Target, a cold-shock protein from the Telluria group: MITHTGTIHWFSRLKGIGQIRPDAGGYDVMADIGDFVETQPPGALADKLVAYQLDTSALGGRATQIHVVRRI

Starting binder, a nanobody: QVQLQESGGGLVQAGGSLRLSCAASGRGFDVLIMGWFRQAPGTEREFVAAILWIGGITYYADSVKGRFTISIDKAKNTVYLQMNSLKPEDTAVYYCAARVRYSNGKSTQYWGQGTQVTVSS

In silico complex, binder last:
Amino acid sequence: MITHTGTIHWFSRLKGIGQIRPDAGGYDVMADIGDFVETQPPGALADKLVAYQLDTSALGGRATQIHVVRRI
Amino acid sequence: QVQLQESGGGLVQAGGSLRLSCAASGRGFDVLIMGWFRQAPGTEREFVAAILWIGGITYYADSVKGRFTISIDKAKNTVYLQMNSLKPEDTAVYYCAARVRYSNGKSTQYWGQGTQVTVSS
């Protein structure tokens, strides 16, 4: 199992979906609010660092088990 | 419930073009992303193309880049696949897929029944 890392490029809380830009490059992958391990507090998710698992069988890819990685 | 209705498949000579359509019908959902997979006999289903409903960002398999174009009509909840410069290796059943979100926050991917594309020569 390979853990991926990236940065949330954009996220719409209204639609519950956004995209993660992978650190390794390539197309952005889809992020669903329901795939975050912890419920995220209100506020913008864009530019947050994340770790995730990648499901390539989903349209546009699907990031699962998404963890927000916090560092000052 | 989401139903996906594909159309536009058929027989075409190599070098020709086809345009596939897929309409998503039902109520109580928002489309997140739509796209296409394909499967030839004796092979695994493979990704072809997808388009994100918000922002229109597109994805293509390397084997179809430059030849296929995906587009949407949001008013009709319909995705299109313009397939140009078709090759015999593009012969497959093409499956529409849609990932939608319901008001309860759950998202699910639905599949169409498939449409046959056959490229002769």
């Amino acid at each position: 199992m390979i853990t991926h890392t990236g940065t949330i490029h954009w996220f719409s809380r209204l639609k519950g979906i956004g995209q993660i830009r992978p650190d390794a490059g390539g197309y952005d992958v889809m992020a669903d609010i329901g795939d975050f391990v912890e419920t995220q507090p209100p506020g913008a998710l864009a530019d947050k660092l994340v770790a995730y698992q990648l499901d390539t069988s989903a349209l546009g890819g699907r990031a699962t088990q998404i963890h927000v990685v916090r560092r000052i | 419930q989401v139903q996906l209705q594909e159309s536009g498949g058929g027989l075409v000579q190599a070098g020709g073009s086809l345009r596939l359509s897929c309409a998503a019908s039902g109520r109580g959902f928002d489309v997140l992303i739509m796209g296409w997979f394909r499967q030839a006999p004796g092979t695994e289903r493979e990704f072809v193309a997808a388009i994100l409903w918000i922002g229109g960002i597109t994805y293509y398999a390397d084997s179809v880049k430059g030849r296929f174009t995906i587009s949407i009509d949001k008013a009709k909840n319909t995705v299109y696949l313009q397939m140009n410069s078709l090759k015999p290796e593009d012969t497959a059943v093409y499956y529409c897929a849609a990932r939608v979100r319901y008001s309860n926050g759950k998202s699910t991917q639905y599949w169409g029944q498939g449409t046959q594309v056959t490229v002769s020569s």

The site lies mostly on the target's strands, where hydrophobic Trp10, Ile17 and Met30 sit among Gln19, Tyr27, Asp32 and Arg62. Loops add Lys15 and the stretch from Thr56 to Gly60, including Leu59. Residues are numbered sequentially along each chain, with no antibody scheme.

All structures and effects here are computed, not measured, with each outcome resting on how a structure prediction model scores the interface. Each step is made on, and compared with, the best design so far, called the template.

Step 1 makes two CDR2 replacements, W53F and Y59L. Binder Trp53 has no steady contact, while Tyr59 hydrogen-bonds to target Gln19 and the Asp28 backbone and rests against Tyr27 and Gly60. Predicted binding is improved, and the pair enters the template. Phe53 also lacks a steady partner, and the new leucine only grazes the tyrosine's former neighbours. Binder Lys65 loses its hydrogen bond to target Tyr27, but Phe37, Phe47 and Arg99 gain contacts along target Ala58 to Gly60. A smaller residue at binder position 59 may let that loop settle closer, though this step does not separate the replacements.

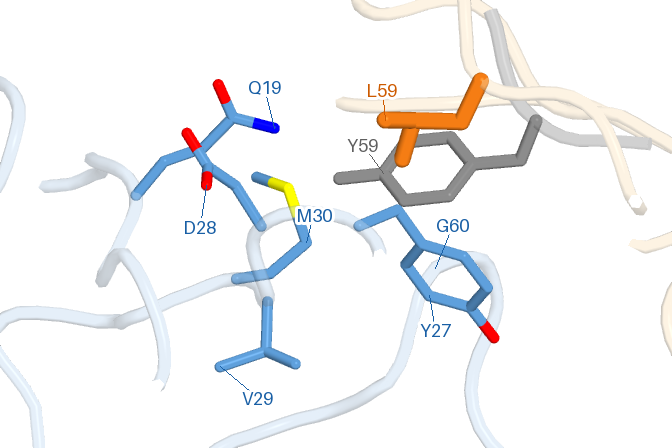
Y59L near target Gln19, Tyr27, Asp28 and Gly60, with the old side chain gray, the new one orange and target residues blue. Dashes in these pictures mark polar contacts in a single prediction; the discussion ignores those that don't recur across predictions.

Step 2 is R99H in CDR3. Binder Arg99 hydrogen-bonds to the backbone of target Leu59 and lies near target Arg62, which is also positive. The variant ranks higher and becomes the template. His99 hydrogen-bonds to target Asp32 and Arg62 and packs against the latter, while binder Asp62 gains a bond to target Tyr27. A mostly neutral histidine probably serves this charged pair without repelling its arginine.

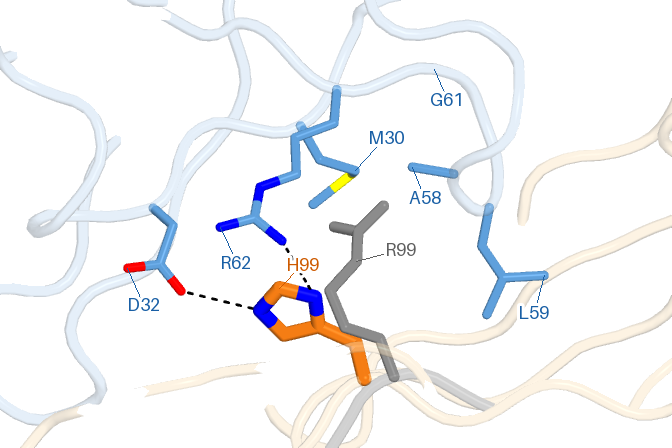
R99H beside target Met30, Asp32, Leu59 and Arg62.

Step 3 combines D30E in CDR1 with L52F in CDR2. Binder Asp30 makes no lasting contact, and Leu52 touches target Trp10 and Met30. Predicted binding is improved, so both are carried forward. The longer Glu30 forms a salt bridge with target Lys15, and Phe52 covers Ile17 and Gln19 as well as Trp10 and Met30. Binder His99 gains target Met30 but loses its bond to Arg62, and hydrogen bonds to target Tyr27 also go. The new charge pair, the broader ring or both may outweigh those losses.

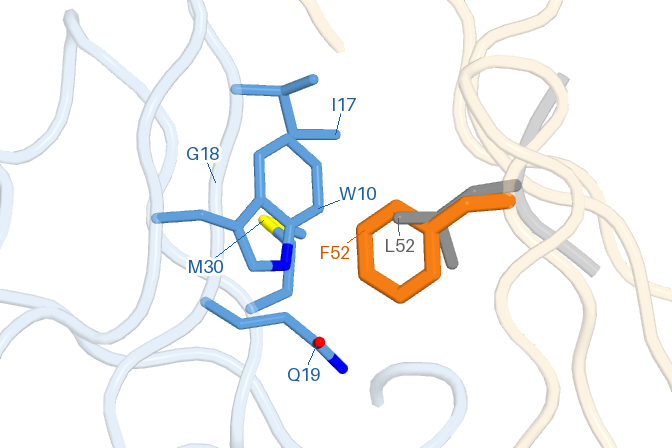
L52F among target Trp10, Ile17, Gln19 and Met30.

Step 4, L59Y, restores the starting residue where binder Leu59 only brushes target Gln19, Tyr27, Asp28 and Gly60. The design ranks far lower, and leucine stays. Tyrosine now bonds to the backbone of target Leu59 and leans on Gly60, while binder Ala50 loses its contact with target Leu59 and Gln109 its bond to the target Ser57 backbone. The ring seems to disturb the seating of this loop, despite making a hydrogen bond of its own.

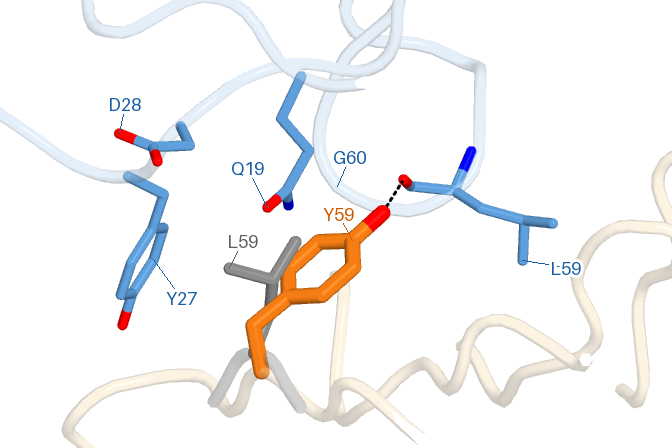
Binder L59Y with target Gln19, Tyr27, Leu59 and Gly60.

Step 5 tries H99Y. Binder His99 rests on target Met30 and hydrogen-bonds to Asp32. Predicted binding is essentially unchanged, and the template keeps histidine. Tyr99 preserves both interactions and also reaches target Ile17 and Arg62. Another neutral, hydrogen-bonding ring apparently does the same job, with no evident return on the extra packing.

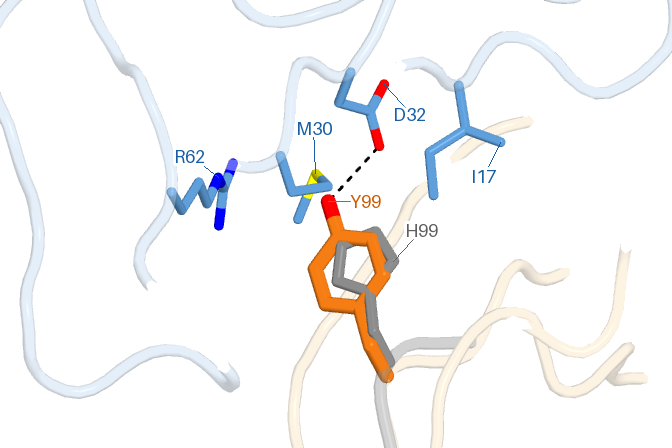
H99Y facing target Ile17, Met30, Asp32 and Arg62.

Step 6, H99R, replaces the same histidine at target Met30 and Asp32. Predicted binding is sharply reduced, and the replacement is dropped. Arg99 lies against Met30 and Arg62 but lacks the hydrogen bond to Asp32. That loss and repulsion from Arg62 are the likely costs, which a new contact between binder Leu59 and target Tyr27 does not offset.

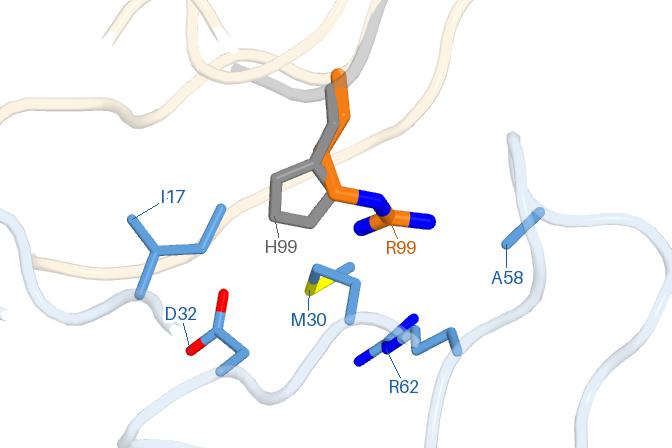
H99R next to target Met30, Asp32 and Arg62.

Step 7 pairs F52L with I57L in CDR2. Binder Phe52 spans target Trp10, Ile17, Gln19 and Met30, and Ile57 touches Trp10. The pair ranks far lower and is discarded. Leu52 keeps only Trp10 and Met30, and Leu57 leaves Trp10 to skim Gln19. Hydrogen bonds to target Tyr27 and Arg62 return, which suggests that covering the hydrophobic face matters more than those bonds. The cost cannot be assigned to either replacement alone.

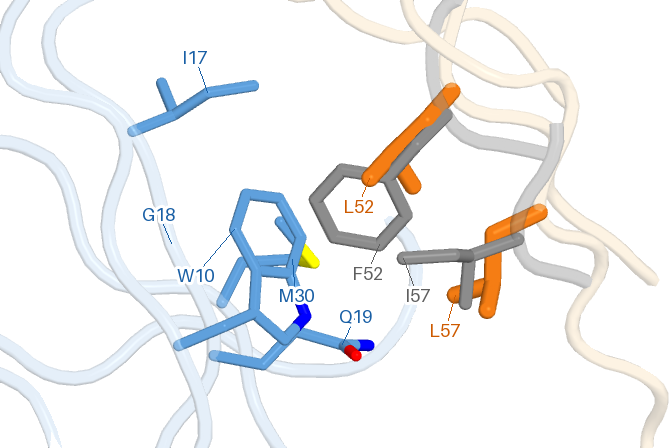
F52L and I57L over target Trp10, Ile17, Gln19 and Met30.

Step 8 is I33P in CDR1, where binder Ile33 contacts target Ile17, Met30 and Leu59. Predicted binding is reduced, so the template stands. Pro33 retains Met30 and Leu59 but not Ile17. Proline also removes a backbone NH and restricts the chain, which may matter as much as the change in packing.

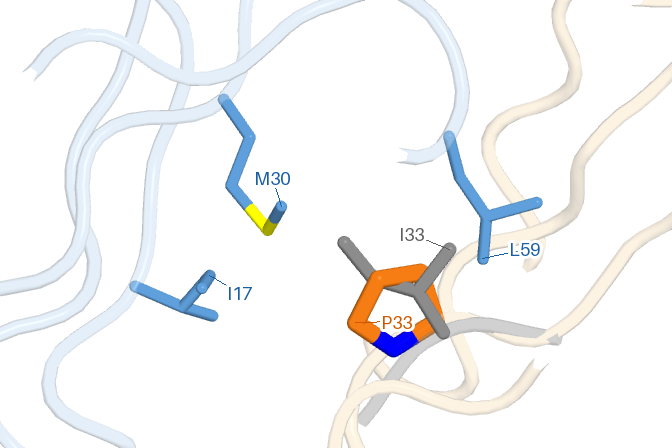
I33P against target Ile17, Met30 and Leu59.

Step 9 shortens a CDR2 side chain with I54V. Binder Ile54 sits against target Trp10 and Lys15. The variant ranks about level with the template and is not adopted. Val54 holds both contacts, so isoleucine's extra carbon appears dispensable.

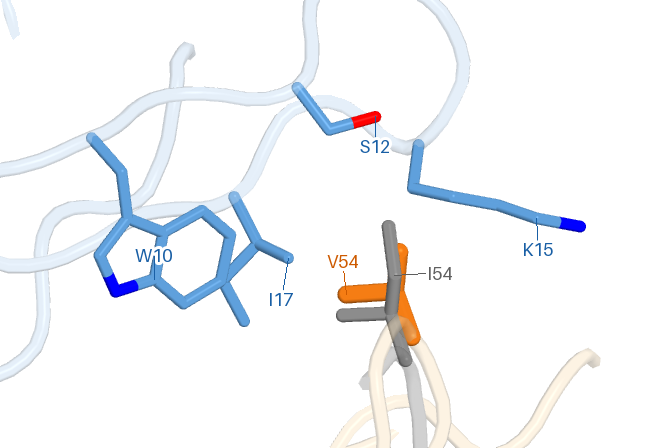
I54V near target Trp10, Ser12 and Lys15.

Step 10 introduces I54Y and I57H. Both binder isoleucines touch target Trp10, and Ile54 also meets Lys15. This design ranks lower, and neither replacement is kept. Tyr54 stays with Lys15 but leaves Trp10, while His57 still touches it. The tryptophan may be better served by compact aliphatic neighbours than by these more polar rings, though their separate effects are unknown.

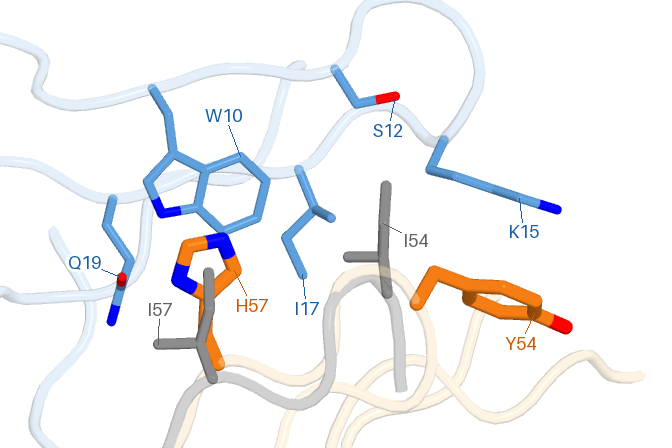
I54Y and I57H around target Trp10, Lys15 and Gln19.

Step 11 is A98W in CDR3, where binder Ala98 has only marginal contact with target Leu59. Predicted binding is greatly reduced, and alanine remains. Trp98 engages that leucine no better, and binder Ala50 loses its hold on it. The contacts explain little of so large a drop; the bulky ring may distort the binder's own packing.

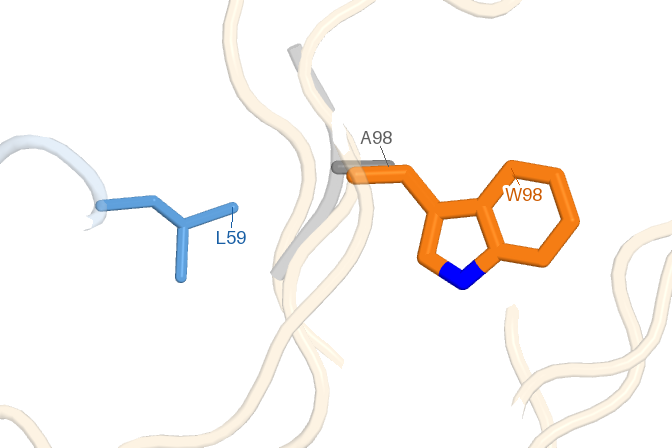
A98W and target Leu59.

Step 12, H99K, exchanges the binder histidine that touches target Met30 and bonds to Asp32. The variant ranks far lower and is set aside. No reliable bound arrangement emerges, so its contacts cannot be read. Since lysine and arginine both do poorly where histidine and tyrosine do well, positive charge near target Arg62 is a plausible cause.

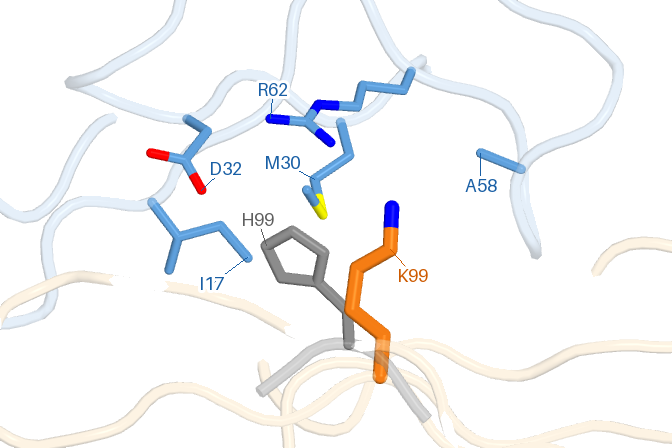
H99K with target Met30, Asp32 and Arg62.

Step 13 applies E30L to the binder glutamate that lies along target Lys15 and forms a salt bridge with it. Predicted binding is reduced, and Glu30 stays. Leu30 scarcely reaches the lysine, although binder Arg101 gains packing on target Gly16. This lone replacement suggests that the charge pair contributes in its own right.

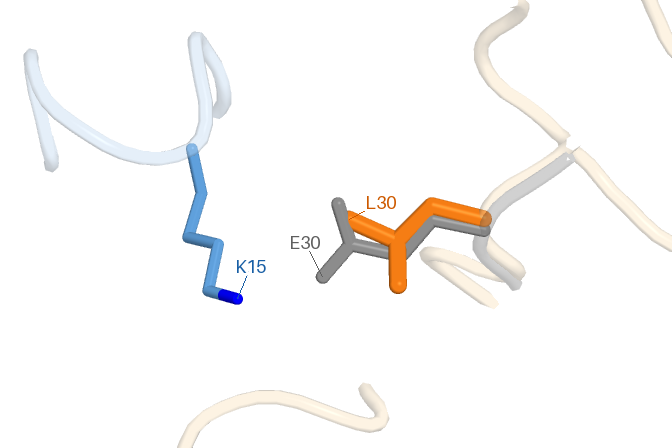
E30L beside target Lys15.

Step 14 is G35V in CDR1. Binder Gly35 is just within reach of target Leu59. The result ranks far lower, leaving the template as it is. The model cannot place this variant with confidence. A side chain here might take up room needed by the target leucine, or strain the nanobody itself.

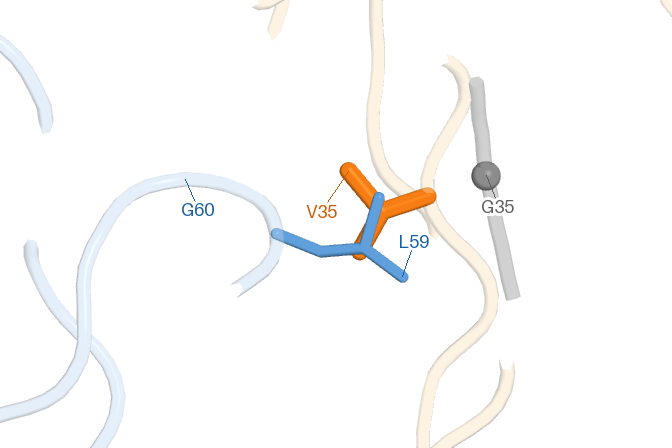
G35V laid onto the template's pose, near target Leu59 and Gly60.

Step 15 joins G35F with S107G in CDR3. Binder Gly35 borders target Leu59, and Ser107 hydrogen-bonds to target Asp32. Predicted binding is heavily reduced, and both are rejected. The complex is too uncertain to show contacts. Crowding at position 35 would agree with the valine result, but removing the serine hydroxyl may also count.

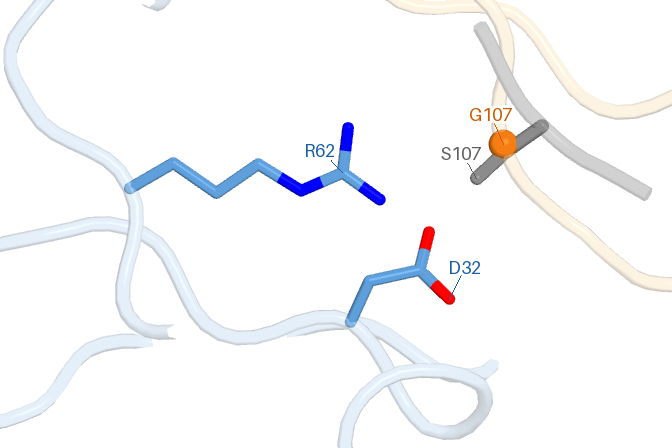
S107G by target Asp32 and Arg62.

Step 16 makes I57F and S107N, at the binder isoleucine on target Trp10 and the serine bonded to target Asp32. The combination ranks far lower and is not carried forward. Phe57 still meets Trp10, Asn107 bonds to both Asp32 and Arg62, and binder Arg101 adds packing on target Gly16. These contacts do not account for the decline, though either larger side chain could fit awkwardly.

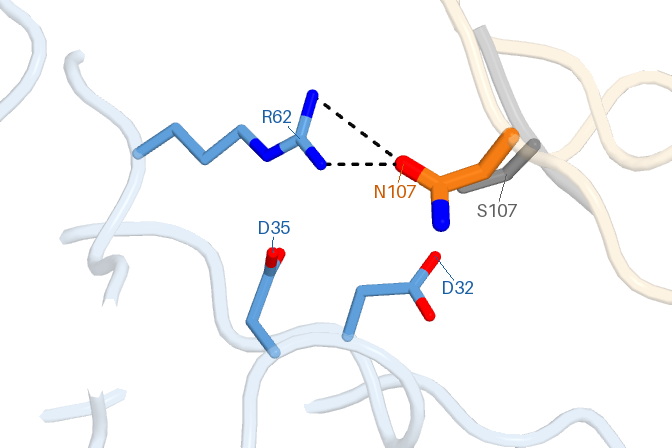
S107N near target Asp32, Asp35 and Arg62.

Step 17 changes adjacent CDR1 residues with L32G and I33N. Both touch target Ile17, and binder Ile33 also meets Met30 and Leu59. Predicted binding is strongly reduced, and the template is retained. No dependable pose is found. Stripping hydrophobic side chains from this patch is a likely cause, with each replacement's share unresolved.

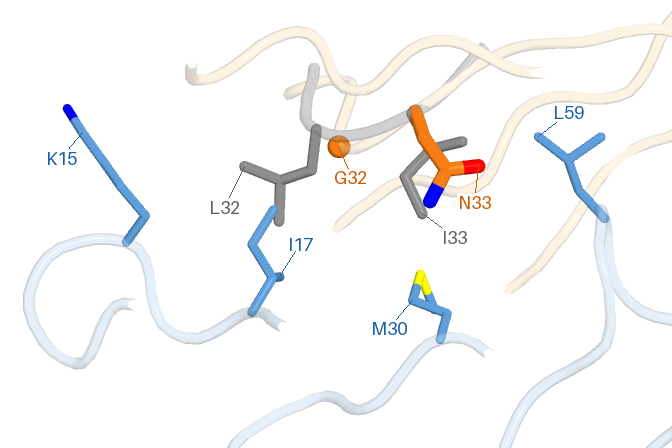
L32G and I33N with target Lys15, Ile17, Met30 and Leu59.

Step 18, I33V, trims the binder isoleucine lying on target Ile17, Met30 and Leu59. The design ranks higher and becomes the template. Val33 keeps Met30 and Leu59 and gives up Ile17, while binder His99 gains packing on target Arg62. Proline sheds the same contact with the opposite outcome, so that loss alone explains neither result. Valine may allow a closer fit while preserving an ordinary backbone.

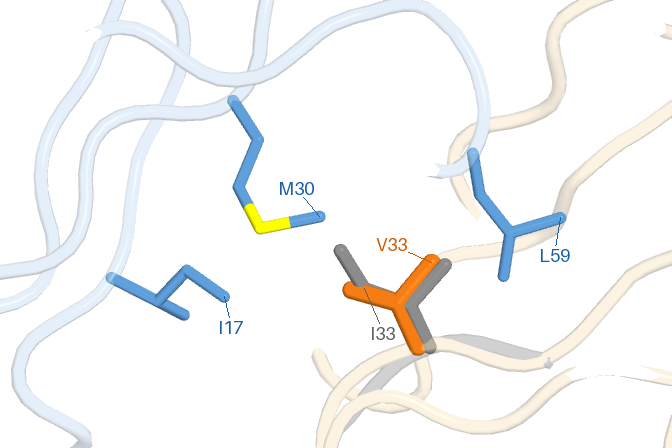
I33V among target Ile17, Met30 and Leu59.

Step 19, L32V, trims the neighbouring binder leucine, which rests on target Ile17. Predicted binding is much reduced, and leucine is kept. Val32 still touches Ile17, so the contacts offer no clear explanation. Its shorter reach or its branching next to the backbone may alter how CDR1 sits.

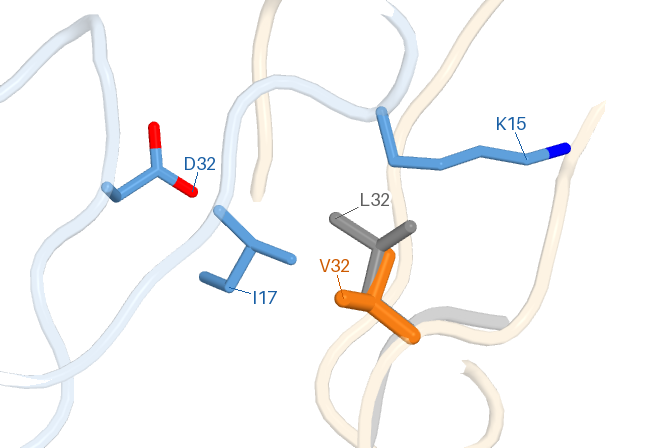
L32V near target Lys15, Ile17 and Asp32.

The best design is the template from step 18, which carries D30E, I33V, L52F, W53F, Y59L and R99H. It ranks far higher than the start, and its interface is predicted with confidence.

Final binder: QVQLQESGGGLVQAGGSLRLSCAASGRGFEVLVMGWFRQAPGTEREFVAAIFFIGGITLYADSVKGRFTISIDKAKNTVYLQMNSLKPEDTAVYYCAAHVRYSNGKSTQYWGQGTQVTVSS

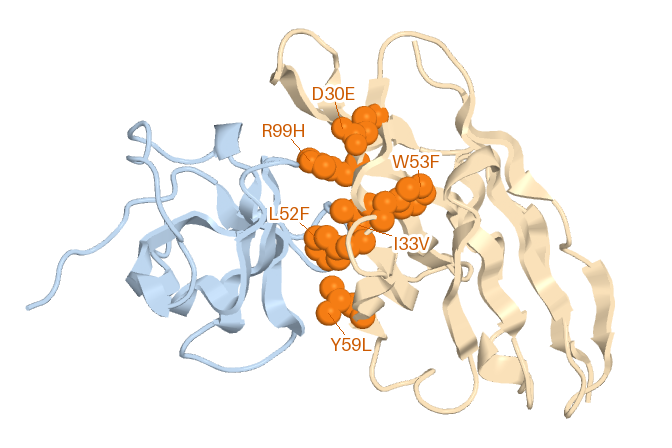
The final complex, with the target pale blue, the binder pale orange and side chains that differ from the start as orange spheres.

The predictions favor a binder that covers target Trp10, Ile17 and Met30 with closely fitted hydrophobic side chains: aromatic Phe52, leucine at 32, valine at 33, isoleucine or valine at 54, and isoleucine at 57. They also favor room for the target's Leu59 loop, which meets the binder's small Gly35, Ala50 and Ala97 and is held by Phe37, Phe47 and backbone hydrogen bonds from Gln109. At target Asp32 and Arg62, the preference is for a neutral hydrogen-bonding ring at binder position 99, accompanied by Ser107 and by Arg101 pairing with the aspartate. Binder Glu30 supplies the matching charge for target Lys15.

The modelled outcomes argue against positive charge at binder position 99, bulk at 35 or 98, tyrosine at 59, proline at 33, valine at 32 and leucine at 30. Evidence on positions 52, 57 and 107 comes only from paired replacements and is less certain, and Phe53 is carried along with no demonstrated role.